# A helical minibinder on an N-acetyltransferase surface

The surface covered by the binder was made of two helical stretches and their adjoining loops, on an N-acetyltransferase domain-containing protein from Actinomycetes. The binder was a 65-residue minibinder with two helices joined by a loop.

Target sequence: MSAMTWTVAPEPYDSPVAAALWRAYYTEVSDRWYLLHERRRTDPDELEREIAAHSGSELAPPTGQLLVARHEGEPAGCAGVRLLDATTAELTRVFVREELRGRGAAPLLVHAAEDAARALGAHQIILDTRSDLIEARTLYARLGYQEGEPHNDDTYADHWYRKTLTGPAAPPPGGAAPGPSRRVRR

Starting binder sequence: NLEEELEKAKRVIALLKQIIKRAEQLFKLGEDTENVREYYEKNKKRLKELEEEKEKLEKKIKENQ

Co-folded model of the target and the binder:
């Protein structure tokens, strides 16, 4: 895939673009869970509460960053990163719209999130995912992530991944301190 | 009611078919790892069982006509 087809850049977590991608991401992963386990889609009231409760404010400077991928200028996917402590960042909200999958956007998003994690001062990036998201698990293995011990007790997480970030450490943006840990479903 | 259960089964069948198709695409790309293979086999079994359940529901609905 040509880099000229895709761009990845910082996005405010509360922009209309970010909100639409969050809604699309959360709806897809939540509905998949409920369909597989309870043969129903997410309850509409629960869906709206969860979308609203997880605005993504932790994915903002100085301790986090949201990134959006655009294909030919149109928003197509996202990835978020936040510090959990002085040396460890969490990767979250990795999502590409279904019709644009398989075209290399997800590796670009993950690489950009790793760069953002380095800029925040992290030497390690971690994530969790579900067993029913096999494309994500394959992606992370190819990008050098290693499966390891749980770093959280999330009801919806089945697999936990880590990667040591190599290369020159960048200073944290704006004198950052680690933000409060708040996990978001994937 | 029987019609609601049939519709629920159909929705899960559609999702399972998508999951299986994606795993097959990964196999074609050379991603035939133990994790992907195991997930694929589990969901193929689940799909077979659910399609049998769907046929039983369809038969019961037809018998109630």
């Amino acid at each position: 895939m040509s880099a000229m087809t895709w761009t990845v850049a910082p996005e405010p977590y509360d922009s209309p673009v970010a909100a639409a991608l969050w809604r699309a991401y959360y709806t897809e992963v939540s509905d998949r869970w409920y369909l597989l386990h309870e043969r129903r889609r997410t309850d509409p009231d629960e869906l709206e509460r969860e979308i609203a409760a997880h605005s993504g404010s932790e994915l903002a400077p100085p301790t986090g960053q949201l990134l959006v991928a655009r294909h030919e200028g149109e928003p197509a996917g996202c990835a978020g990163v936040r510090l959990l402590d002085a040396t460890t960042a969490e990767l979250t909200r990795v999502f590409v719209r279904e019709e644009l999958r398989g075209r290399g956007a997800a590796p670009l998003l993950v690489h950009a999130a790793e760069d953002a994690a380095r800029a925040l001062g992290a030497h390690q990036i971690i994530l969790d995912t579900r067993s029913d998201l096999i494309e994500a698990r394959t992606l992370y293995a190819r990008l050098g992530y290693q499966e390891g011990e749980p770093h959280n007790d999330d009801t919806y997480a089945d697999h936990w991944y880590r990667k040591t970030l190599t290369g020159p450490a960048a200073p944290p943006p704006g004198g950052a301190a680690p933000g409060p840990s708040r996990r978001v479903r994937r | 009611n029987l019609e609601e259960e049939l519709e629920k089964a159909k929705r899960v069948i559609a999702l399972l078919k998508q999951i299986i198709k994606r795993a097959e695409q990964l196999f074609k790309l050379g991603e035939d790892t133990e994790n992907v293979r195991e997930y694929y086999e589990k969901n193929k079994k689940r799909l077979k069982e659910l399609e049998e359940e769907k046929e039983k529901l369809e038969k019961k609905i037809k018998e109630n006509q």

One part of the target site comprised the helical residues Arg32, Leu35 and Leu36, followed by Arg39 and Arg41 in a loop. The other ran from the loop residues Ser131 and Asp132 into the helical residues Ile134, Glu135, Arg137, Thr138 and Arg142.

All structures and changes in binding described here were predicted, not measured. Each design was made from the best one so far, called the reference, and compared with it.

## R11D

Basically, R11D pushed predicted binding sharply upward. The starting binder, with Arg11 in its first helix, could not be placed reliably on the target. With Asp11 it could, although the new side chain only grazed target Leu35 and Arg41. So light a contact hardly explained so large a gain, but replacing a positive charge with a negative one near Arg41 may have relieved repulsion. This design became the reference.

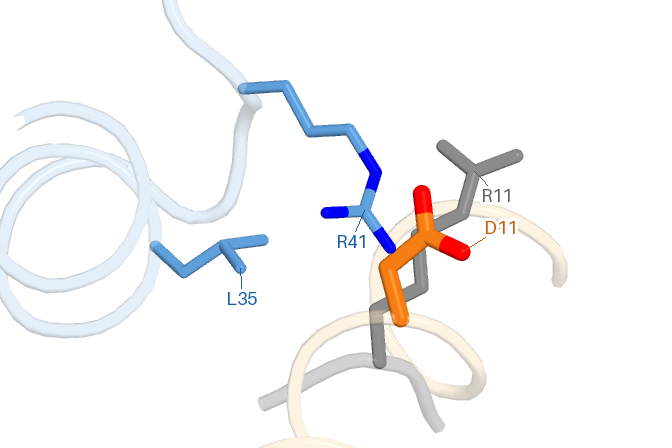
R11D beside target Leu35 and Arg41, with the old side chain in gray, the new one in orange and the target's residues in blue. These views use one predicted model apiece and draw its polar contacts as dashes; only those that persist from model to model count as bonds in the text.

## L26R

Modeling suggested that, upon L26R, the binder lost affinity for the target. Leu26, late in the first helix, had only brushed target Glu135. The arginine that replaced it came close to target Arg142, and repulsion between the like charges was the probable cost. The binder kept Leu26.

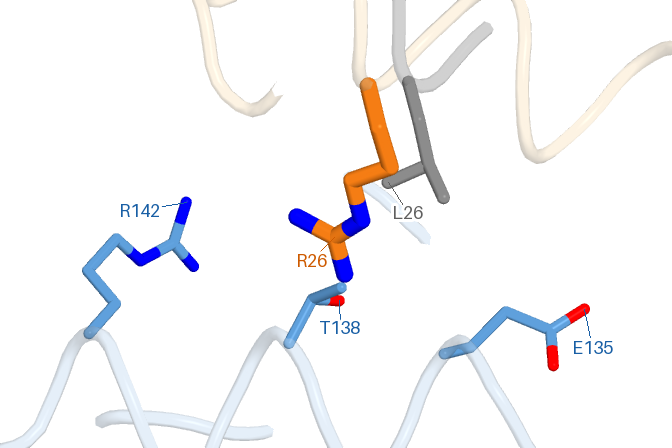
L26R with target Glu135, Thr138 and Arg142.

## Y39K

The Y39K design was expected to bind much more weakly than the reference. From the binder's second helix, Tyr39 had hydrogen-bonded to the backbone of target Asp132 and rested against Asp132 and Ile134. Lysine made only glancing contact with these residues and Ser131, presumably because a flexible chain could not stand in for a flat ring tipped with a hydroxyl.

Elsewhere, binder Glu31 lost its salt bridge to target Arg142, and binder Arg46 approached the like charge of target Arg39. Binder Leu26 gained packing against target Thr138, evidently too little to compensate, and Tyr39 stayed.

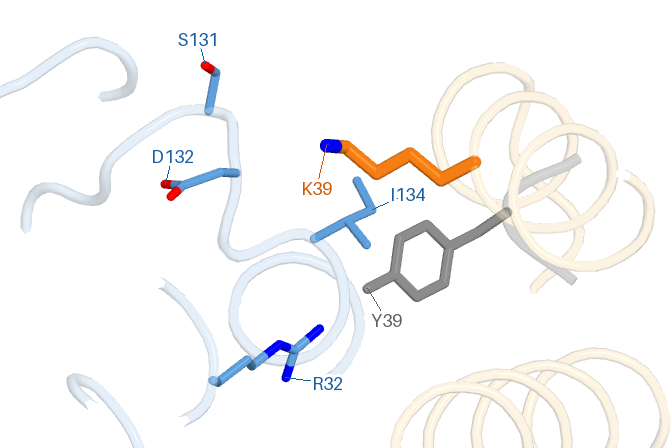
Y39K with target Ser131, Asp132 and Ile134.

## R22Q

For R22Q, the predicted effect on binding was about neutral. Arg22, in the binder's first helix, had mixed surroundings: it formed salt bridges with target Glu98 and Glu135 but also lay near target Arg32 and Arg101. Glutamine kept the packing against Glu135 while giving up both attraction and repulsion, which may have roughly canceled. The reference was unchanged.

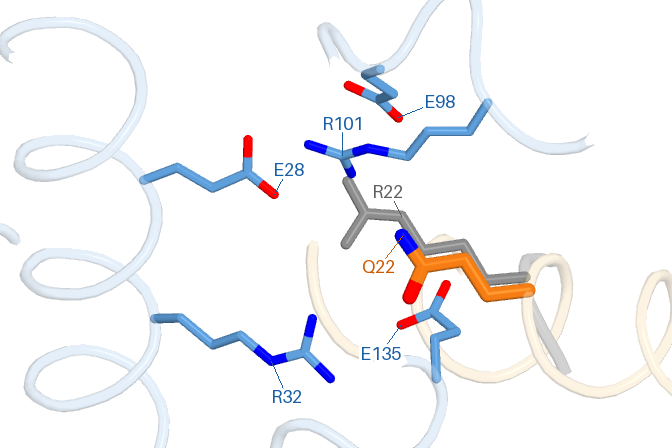
R22Q among target Arg32, Glu98, Arg101 and Glu135.

## N35G

N35G moved predicted binding essentially nowhere. Asn35, early in the binder's second helix, had skimmed target Ile134 and Arg137, and glycine retained only a faint contact with Arg137. Binder Val36 gained packing against target Thr138, while binder Tyr39 lost its hydrogen bond to the target Asp132 backbone. The asparagine seemed to contribute little, and the other changes may have offset each other. The mutation was not carried forward.

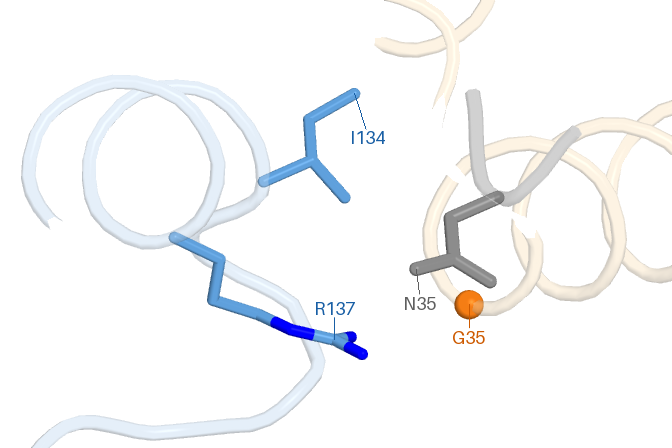
N35G near target Ile134 and Arg137.

## E53Q

In the models, E53Q cost the binder affinity. Glu53, in the second helix, had formed a salt bridge with target Arg39. Glutamine, almost the same shape but uncharged, still made a hydrogen bond to that arginine. The comparison suggested that the negative charge itself mattered, and Glu53 was retained.

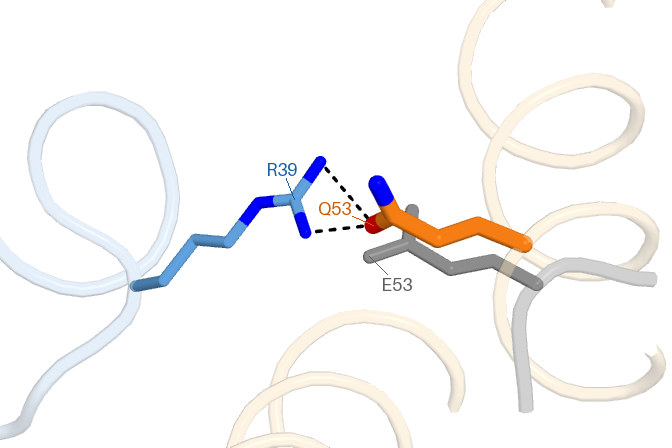
E53Q beside target Arg39.

## L15A

Weaker binding than the reference was expected of the L15A design. Leu15, in the binder's first helix, had nestled against target Arg32, Leu35 and Leu36, whereas alanine scarcely reached Leu35. Binder Leu16 picked up packing against target Leu36, as did binder Leu26 against target Thr138. These apparently could not replace a large nonpolar side chain on the target's leucine patch, so Leu15 remained.

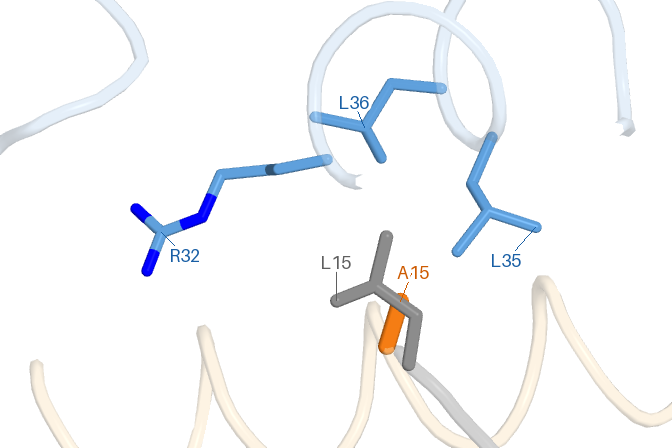
L15A against target Arg32, Leu35 and Leu36.

## R22Y

The computed effect of R22Y on binding was roughly neutral. Tyrosine gave up the arginine's charge interactions, favorable and unfavorable alike, but still lay against target Glu135 and made a hydrogen bond to target Arg101. Binder Leu26 gained packing with target Thr138, and binder Glu31 lost packing with target Arg142. As with glutamine, an uncharged side chain appeared to be an even trade, and the reference kept Arg22.

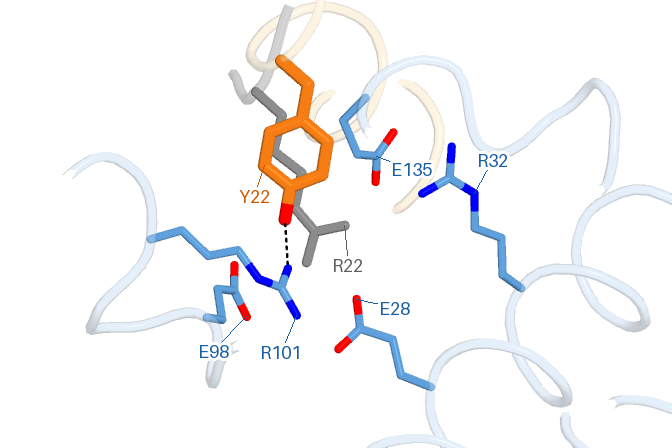
R22Y among target Arg32, Glu98, Arg101 and Glu135.

## L50Y

L50Y pushed predicted binding downward. Leu50, in the binder's second helix, had made only marginal contact with target Arg39. Tyrosine both packed against that arginine and hydrogen-bonded to it, and binder Leu26 gained packing with target Thr138. The contacts therefore did not explain the loss, a reminder that a fuller interface need not be a better one. The mutation was dropped.

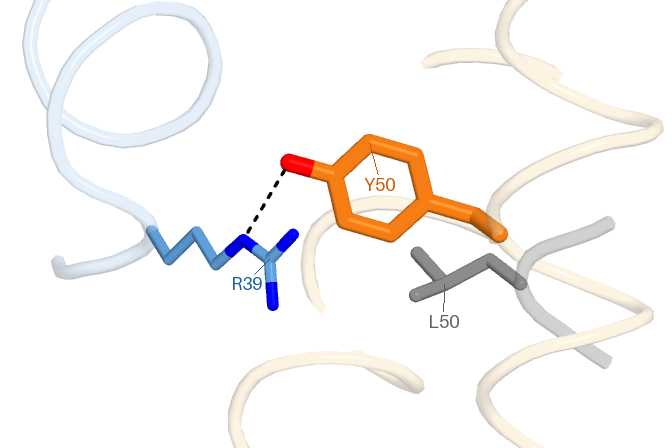
L50Y beside target Arg39.

## E53S

Modeling indicated that the binder lost affinity upon E53S. Short and uncharged, serine gave up the salt bridge to target Arg39 and found no lasting contact in its place. Binder Glu31 also lost its packing against target Arg142. Together with the glutamine result, this pointed to a need for a carboxylate within reach of Arg39, and Glu53 stayed.

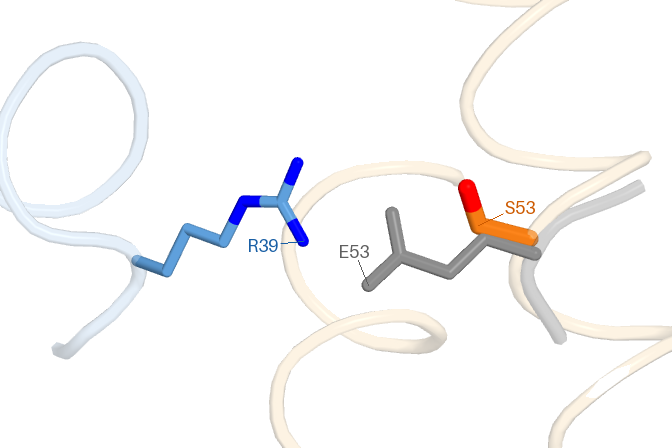
E53S with target Arg39.

## E53R

Compared with the reference, the E53R design was expected to bind far more weakly. Where glutamate had paired with target Arg39, there was now a second positive charge, and the models no longer gave a trustworthy placement of the binder. No new contacts could be read, but repulsion would account for charge reversal doing more harm than either neutral replacement. The reference stood.

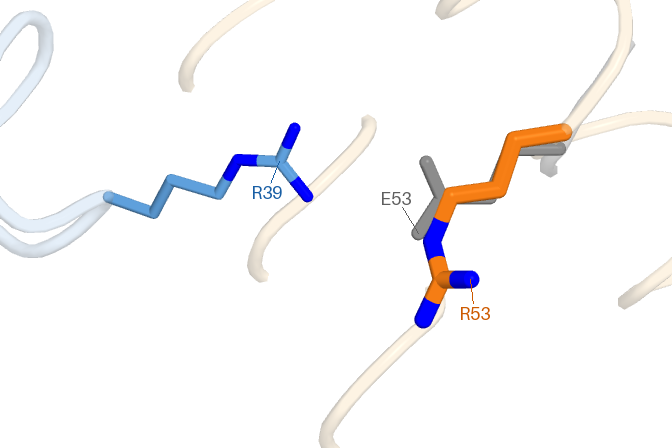
E53R and target Arg39.

## I19M

For I19M, the predicted effect on binding was favorable. Both isoleucine and methionine, at this position in the binder's first helix, packed against target Leu36, while binder Glu31 lost packing with target Arg142. The longer, unbranched methionine may have fitted the surface more comfortably, though the contacts did not reveal the cause. This design, carrying R11D+I19M, became the reference.

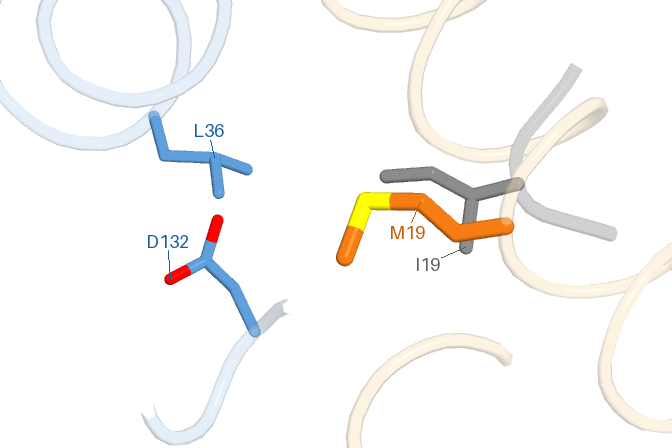
I19M with target Leu36 and Asp132.

## R22E

Basically, R22E drove predicted binding strongly upward. Where binder Arg22 had faced a like charge in target Arg32, glutamate formed a salt bridge with it. The price was the loss of the bridges to target Glu98 and Glu135, and a new like-charge encounter with Glu135, against which the side chain still packed.

Glutamine and tyrosine had removed the positive charge from the earlier reference without benefit, so the gain most plausibly came from pairing with Arg32. The reference now carried R11D+I19M+R22E.

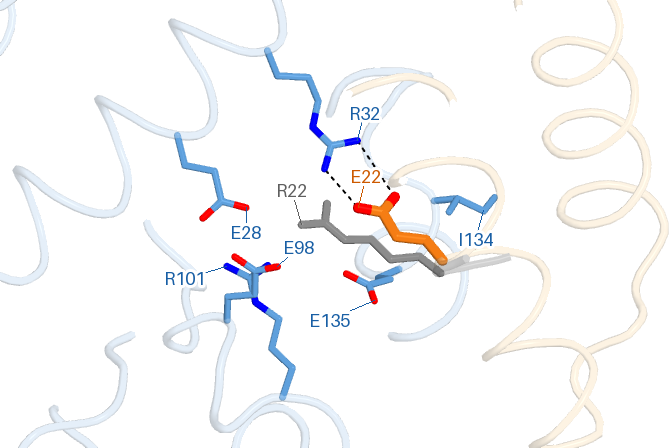
R22E among target Arg32, Glu98, Arg101 and Glu135.

## V12D

Modeling suggested a large loss of affinity upon V12D. Val12, in the binder's first helix, had packed against target Leu35 and Arg39. Aspartate still met Leu35 and formed a salt bridge with target Arg41, but the binder shifted on the surface. Binder Asp11, which by now had its own salt bridge to Arg41 in the reference, exchanged it for a backbone hydrogen bond.

Binder Leu15 and Met19 both came off target Leu36, while binder Leu16 settled against target Leu35 and Met19 against target Arg32. The new carboxylate seemed to have competed for Arg41 at the expense of the nonpolar fit. Val12 was kept.

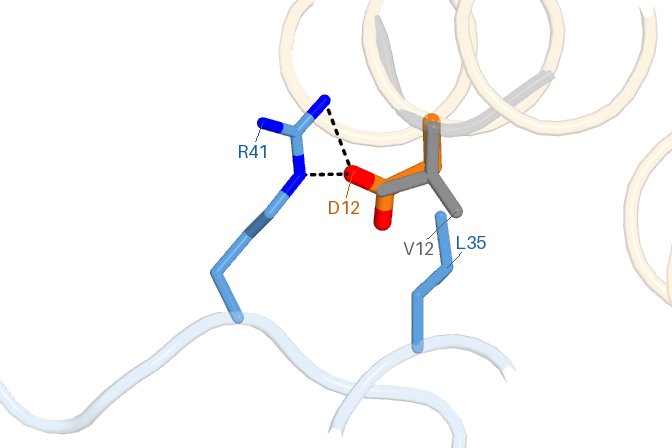
V12D with target Leu35 and Arg41, the old binder laid onto the new pose.

## Y39R

The Y39R design was expected to hold the target far less tightly than the reference did. Arginine packed against target Ser131 and hydrogen-bonded to it, abandoning the tyrosine's contacts with target Asp132 and Ile134. Binder Leu26 lost its packing against Ile134, and binder Glu31 its salt bridge to target Arg142. Binder Arg46 gained a hydrogen bond to the backbone of target Leu36 but drew near target Arg39.

The resemblance to the lysine design suggested that this site suited an aromatic ring better than a long cation, although neither design separated losing the ring from adding the charge. Tyr39 stayed.

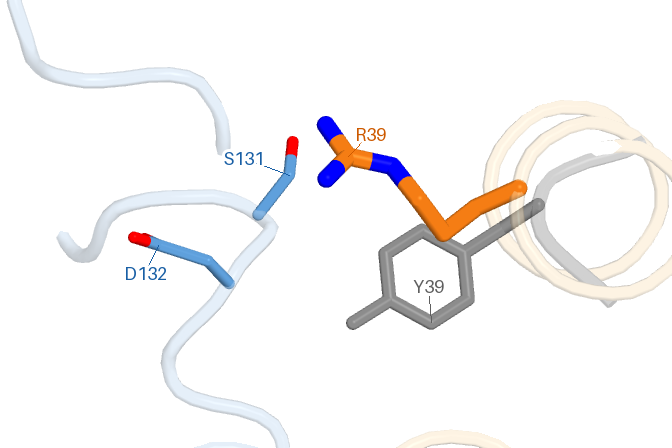
Y39R with target Ser131 and Asp132, the old binder superposed on the new pose.

## V12E

The computed effect of V12E on binding was unfavorable. Glutamate formed a salt bridge with target Arg39 but lost the valine's packing against target Leu35 and Arg39, and binder Arg46 came close to that same arginine. The loss was smaller than with aspartate, yet both acids had found a salt bridge and still fared worse, implying that nonpolar packing was worth more here. The reference retained Val12.

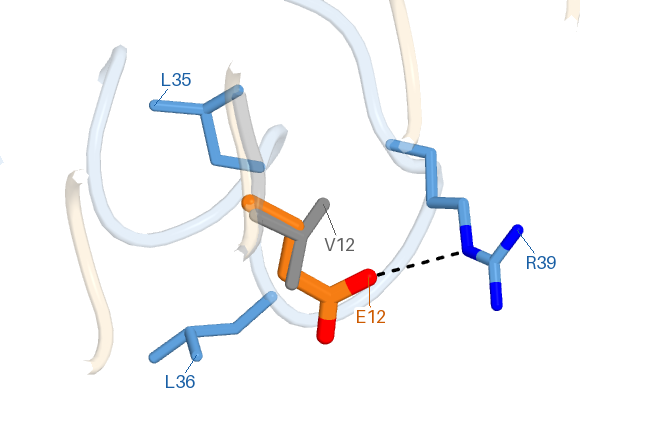
V12E with target Leu35, Leu36 and Arg39.

## E22K

E22K sent predicted binding downward. Lysine kept the packing against target Glu135 and formed a salt bridge with it, but gave up the bridge to target Arg32 and lay near target Arg101. In keeping with the other designs at this position, Arg32 appeared to be a more rewarding partner than Glu135. The binder kept Glu22.

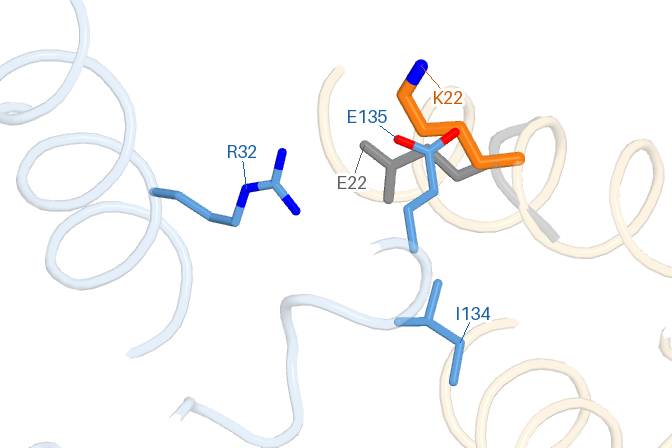
E22K with target Arg32, Ile134 and Glu135.

## R11D+I19M+R22E

The best design overall carried R11D+I19M+R22E. It was predicted to bind far better than the starting binder, and its interface was modeled with confidence.

Final binder sequence: NLEEELEKAKDVIALLKQMIKEAEQLFKLGEDTENVREYYEKNKKRLKELEEEKEKLEKKIKENQ

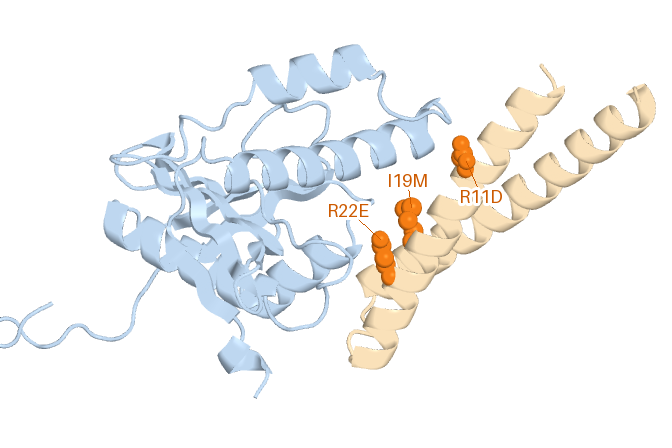
The whole final complex, with the target in pale blue, the binder in pale orange and the side chains of R11D+I19M+R22E as orange spheres.

## What this target wanted from a binder

The predictions favored acidic side chains facing the target's arginines: binder Asp11 paired with target Arg41, Glu22 with Arg32, Glu53 with Arg39, and the loop residue Glu31 with Arg142. Positions 22 and 53 gave the best evidence for the charge itself, since neutral side chains did not reproduce the benefit of glutamate.

They also favored nonpolar packing between those charges. Binder Val12, Leu15 and Met19 covered the patch around target Leu35 and Leu36, with leucine preferred to alanine at 15 and methionine to isoleucine at 19. Binder Leu26, Val36 and Tyr39 gathered around target Ile134, and the tyrosine also hydrogen-bonded to the backbone of target Asp132. Binder Glu31 and Val36 were never mutated, so their roles rested on modeled contacts alone.

The predictions argued against positive charge at binder positions 11, 22, 26, 39 and 53, against tyrosine at 50, and against an acid at 12. On this arginine-rich surface, they favored negative charge where it could meet an arginine while leaving the nonpolar packing intact.